Substitutions in a minibinder against a DUF480 domain-containing protein

Target sequence, from unclassified Xanthomonadales and possibly one domain of the protein: MSTSDIALPLLTLIEARILGCLIEKQKTTPDQYPLSLNALMLACNQKTNRDPIMDLSLGEIGHSVRELEQRELVERAFGGRVERYQHRFDQYYGLTLRKQALLGLLMLRGPQTLNELLIRSERLADFSDAEDLRHTLDRMIEQSPPQVVKLPRAGGQREDRYQQLLAVEAARAESVETLAASAHGNAALADRVRDLETQVQALRAEIDAIHARQNADSSNP

Starting binder, 91 residues: GPKVEVDISVEEPEKGESPVLRVIVTTEPVTDEEAKEAIAEMKRQAEELVKKMPESGAAEIIALLAFKKLHPGNPGVQEMVEEELRKLAAQ

The site had two parts. The binder's second strand paired with the target's N-terminal strand, from S2 to L10, through backbone hydrogen bonds. Its second and third helices lay against a largely nonpolar target patch including P146, V149, L151, P152, L165 and V168. Every structure and effect described here was computed, not measured. Each round made substitutions in the best design so far and was judged against it.

Under K51F and A58D, in round 1, predicted binding was far worse. The model could not place the variant reliably. Binder K51 had no steady target contact, but A58 had rested on target L165 and V168, where a charged aspartate may have been costly to bury.

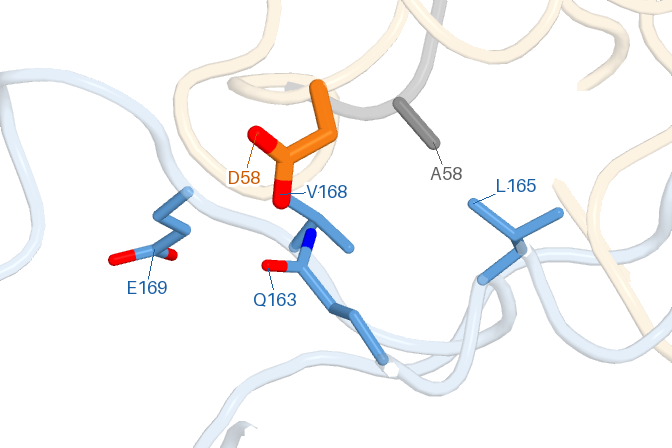
A58D overlaid on the earlier pose near target L165 and V168, with the old side chain gray, the new one orange and target residues blue. Only one of the repeated predictions is pictured each time, with dashes for its possible hydrogen bonds; the text counts only contacts that most of the models share.

After P19G, R22L and I62L, in round 2, the binder was predicted to bind much more loosely, and its pose was uncertain. Glycine could have loosened the loop bonded to target L10, while leucine could not keep R22's salt bridge to target D5. I62L also reshaped a side chain touching target L8, P146 and L165.

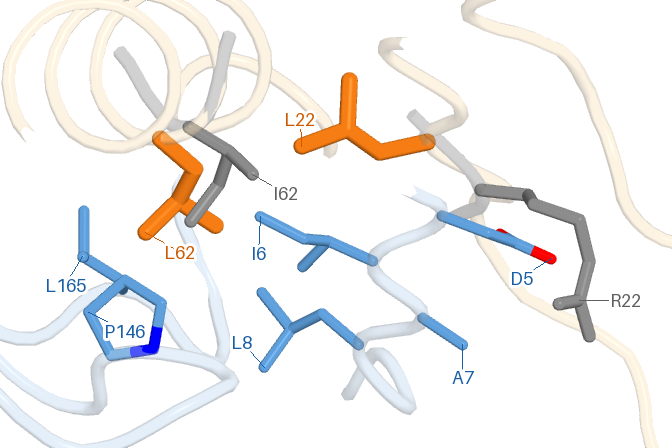
I62L and R22L overlaid on the earlier pose near target D5, L8, P146 and L165.

In round 3, P54E and L70I were predicted to hinder binding severely. No dependable pose emerged. Binder P54 had only grazed the target around V168, and L70 had lain against target S4. Losing proline's rigidity or branching residue 70 nearer its backbone may have disturbed the fit.

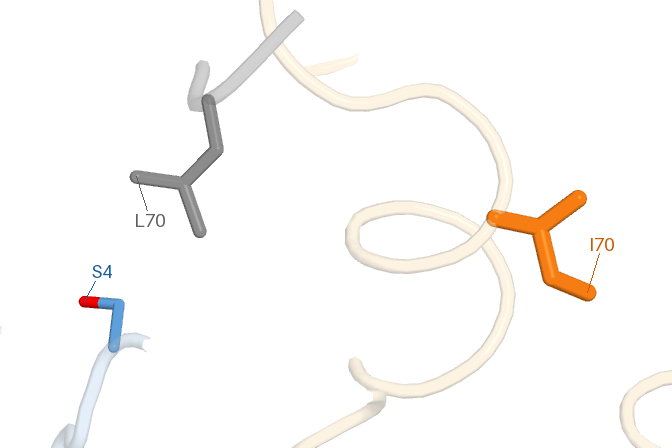
L70I overlaid on the earlier pose beside target S4.

Round 4 combined E5K, S18T and G57K, a large predicted setback. The binding arrangement became unclear. Binder E5 had touched target T3, S18 had hydrogen-bonded to target R71 and Y92, and G57 had bonded to the backbone of target V168. Glycine permits backbone angles that lysine disfavors, one possible cause.

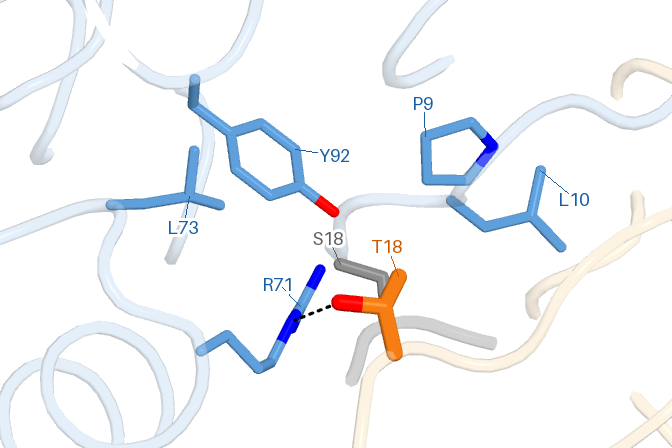
S18T near target P9, R71 and Y92.

Under R22K, K51E and E82K, in round 5, modelled binding was far worse, with no trustworthy placement. Lysine kept the positive charge but may have paired less well than arginine with target D5. The two charge reversals lay at binder positions with little or no target contact and could have affected the binder's own helices.

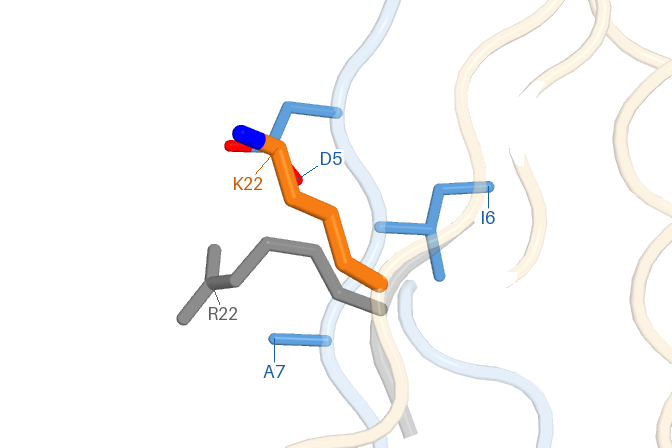
R22K overlaid on the earlier pose near target D5, I6 and A7.

After M53N and I62V, in round 6, the binder was predicted to bind more tightly, and both were carried forward. Residue 53 had no steady target contact in either form. The smaller V62 only brushed target I6, L8 and L165, but binder L21 gained packing on target L8, and binder L85 on target V149. Trimming one methyl group may have let neighbors settle closer.

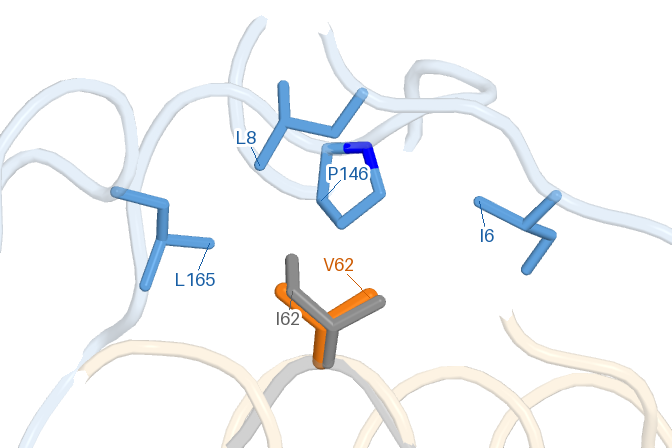
I62V among target I6, L8, P146 and L165.

In round 7, I8V and V23T helped predicted binding and were kept. Binder residue 8 remained without steady contact, and T23 preserved the backbone bond to target I6. The changes appeared elsewhere: binder T26 gained packing on target M1 and a hydrogen bond to target T3, and V62 settled on target I6. Binder E5 and I24 left target T3, and T27 lost one bond to target S2, suggesting a readjustment of the strand pairing.

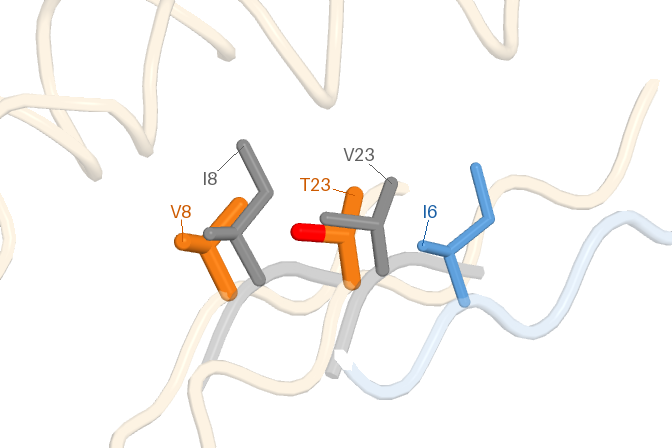
V23T and I8V with target I6.

Round 8 brought V25Y and T27Y, a major computed setback. The pose could not be established. Both binder positions had made backbone bonds, to target S4 and S2 respectively, and two bulky rings may have crowded that end of the pairing.

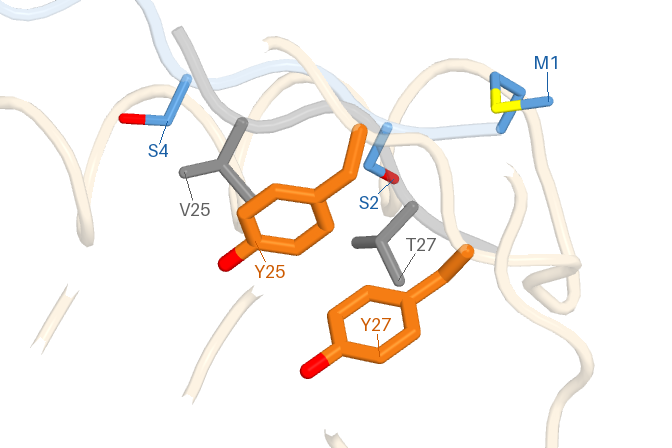
T27Y and V25Y overlaid on the earlier pose near target M1, S2 and S4.

Under T23V, K43R and E55Q, in round 9, predicted binding was better, and this became the best design so far. Restored V23 kept its backbone bond to target I6, so threonine was evidently not essential. Residue 43 had no steady contact either way, while neutral Q55 lay on target T12 where glutamate had touched target L10. Binder R22 gained packing on target A7 and K69 recovered a bond to the backbone of target E142, though L21 lost packing on target L8. No single substitution could be credited.

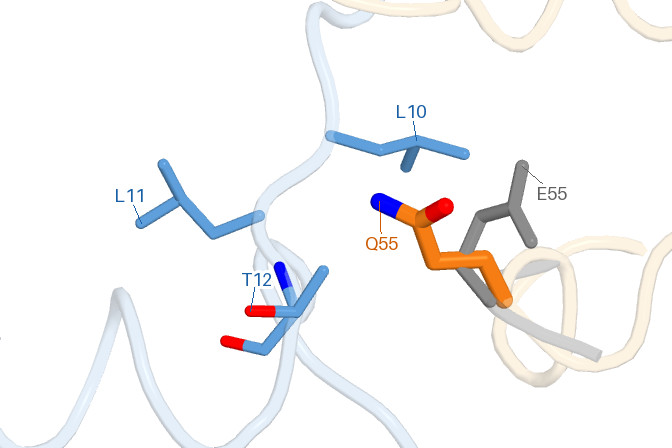
E55Q near target L10, L11 and T12.

After L21F, E28L and S56F, in round 10, the binder was expected to bind far more loosely, and its position was unresolved. Binder L21 had packed on target L10, which S56 also skimmed, so two phenylalanines may have overfilled that space. E28L also changed a side chain resting on target M1.

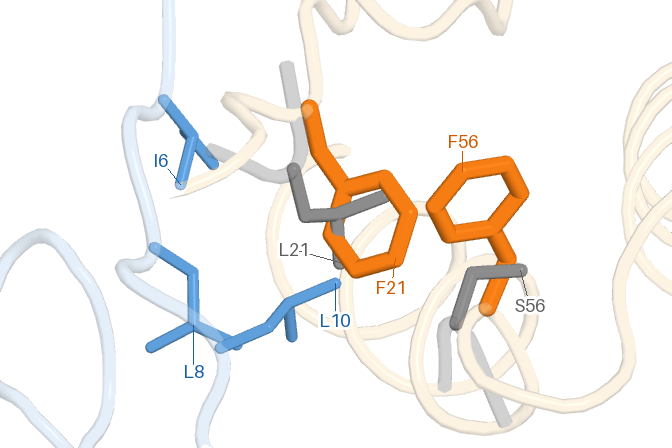
L21F and S56F near target I6, L8 and L10.

In round 11, E82D and A89L greatly hindered modelled binding. Binder D82 lost glutamate's faint touch on target P152. L89 reached target V149 and P152 as well as L151, but binder L85 lost V149 and P152, and R86 lost target A154. The larger side chain seemed to gain contacts at its neighbors' expense.

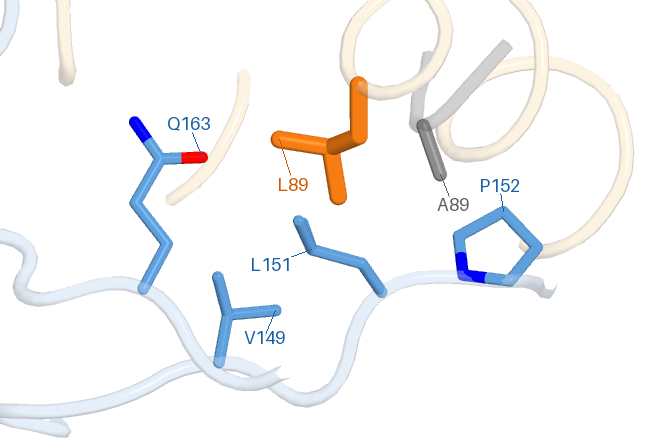
A89L against target V149, L151 and P152.

Round 12 tried V23P and Q55E, a large predicted setback. No credible pose remained. Proline lacks the amide hydrogen used in strand pairing, so it probably disrupted the bonding to target I6. Q55E restored a charge where glutamine had met target T12, but earlier designs had held their pose with that glutamate.

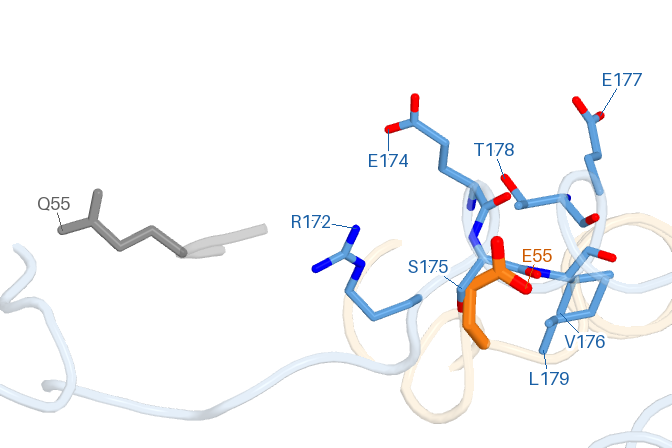
Q55E overlaid on the earlier pose near target residues between R172 and L179.

Under E17D and I61T, in round 13, computed binding was worse. Binder residue 17 still just skirted target R71, and T61 still met target V149 and L165, while Q55 left target T12. A smaller, polar threonine probably suited those nonpolar partners less than isoleucine had.

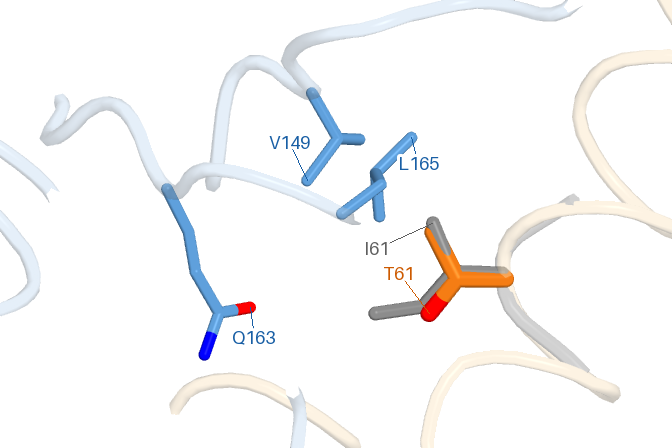
I61T beside target V149, Q163 and L165.

After K51G and E82V, in round 14, the binder was predicted to bind much more loosely. Binder V82 packed on target P152, which glutamate had only grazed, and L21 regained target L8, while R22 lost target A7. These contacts did not explain the drop. G51 had no steady contact, but glycine and valine both favor helices less than the residues they replaced.

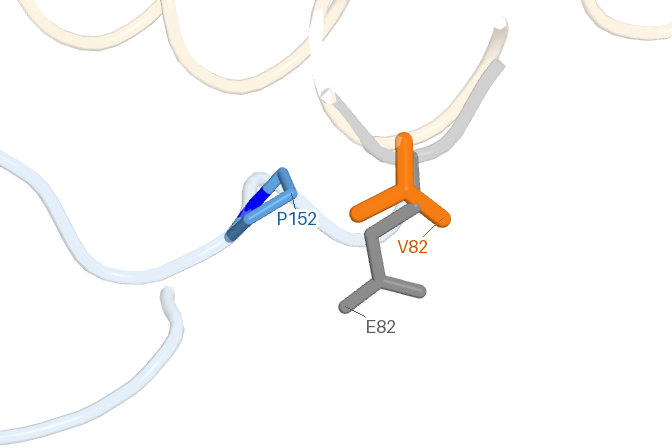
E82V beside target P152.

In round 15, L21V, V25A and L70V sharply hindered predicted binding. Binder residues 21 and 25 kept their backbone bonds, but V70 reached only target S4, where leucine had by then covered S2 to S4. Binder T26 lost target M1 and T3, and R22 lost target A7, despite some new contacts along the strand. Shrinking three side chains may have left the pairing poorly supported.

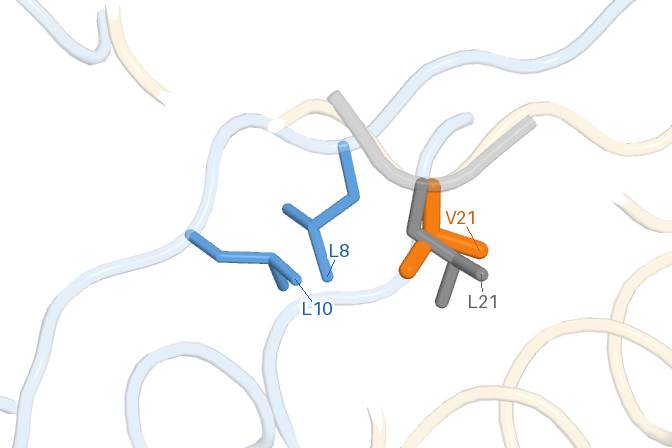
L21V beside target L8 and L10.

Round 16 paired V20I with A89K, a substantial modelled setback. Binder I20 touched target L8 as well as A7, but K89 lost alanine's contact with target L151. The pose shifted, parting binder R22, A58 and K69 from target A7, L165 and E142 respectively. A long, charged side chain probably fitted that nonpolar spot poorly.

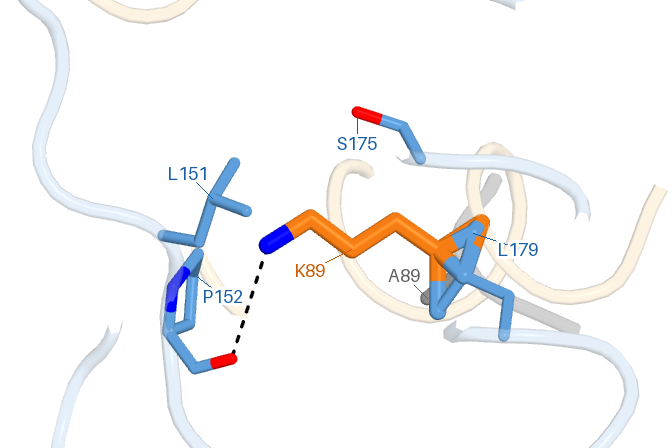
A89K near target L151 and P152, with the old binder overlaid on the new pose.

Under V25Y and A66R, in round 17, predicted binding was worse. Y25 kept its backbone bond to target S4, so one tyrosine here did not preclude pairing. R66 hydrogen-bonded to target S4 and packed on target I6, both of which alanine had scarcely reached. However, binder V62 lost I6, T26 lost its bond to target T3, and R22 lost target A7, suggesting that added bulk displaced existing contacts.

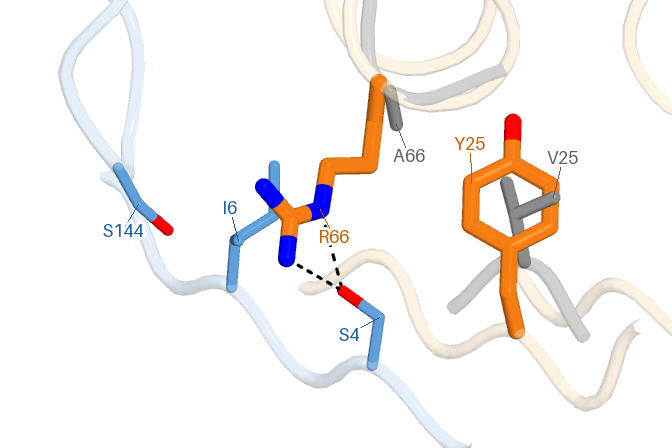
V25Y and A66R near target S4, I6 and S144.

After E17Q, L21N and I61V, in round 18, the binder was expected to bind far more loosely. Binder residues 17 and 61 kept their partners, but N21 lost the backbone bond to target L8 while still touching L10. Binder I24 gained target T3, whereas T26 and R22 lost contacts along the target strand. Asparagine, polar and less suited to strands, may have weakened the pairing.

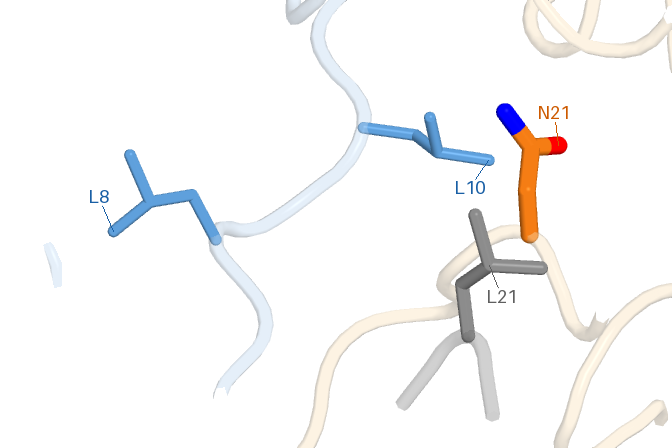
L21N beside target L8 and L10.

The best design overall came from round 9 and carried I8V, K43R, M53N, E55Q and I62V. Its predicted binding was far better than the starting binder's, with a confidently modelled interface.

Final sequence: GPKVEVDVSVEEPEKGESPVLRVIVTTEPVTDEEAKEAIAEMRRQAEELVKKNPQSGAAEIVALLAFKKLHPGNPGVQEMVEEELRKLAAQ

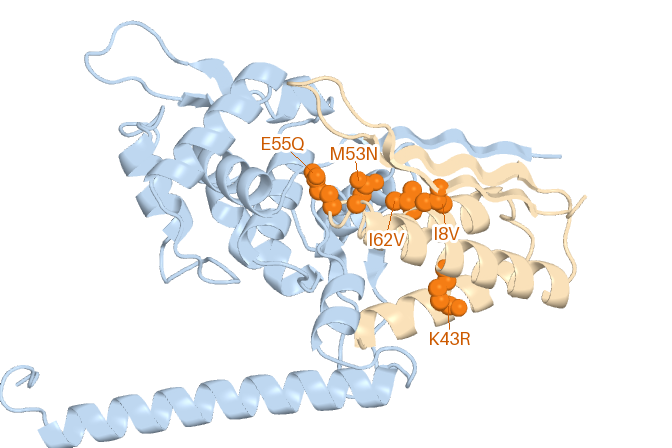
The final complex, with the target pale blue, the binder pale orange and side chains that differ from the start as orange spheres.

Since substitutions came in groups, the lessons for single positions remained inferences. The predictions favored an unbroken binder strand, with P19, L21, V23, V25 and T27 bonded to the target backbone from L10 to S2. They favored arginine at 22 for target D5, small hydroxyl side chains at 18 for target R71 and Y92 and at 26 for target T3, and leucine at 21 and 70. On the helices, they favored nonpolar side chains sized to fit: A58 and I61 near target L165, V62 on target I6, L65 and L85 near target V149, and A89 on target L151, with K69 bonding to the backbone of target E142. They disfavored proline or crowded aromatics in the strand, polar or charged groups on the nonpolar patch, and bulk that displaced neighbors. Every variant altering binder K51 or E82 also fared badly, so scant target contact did not make a position safe to change.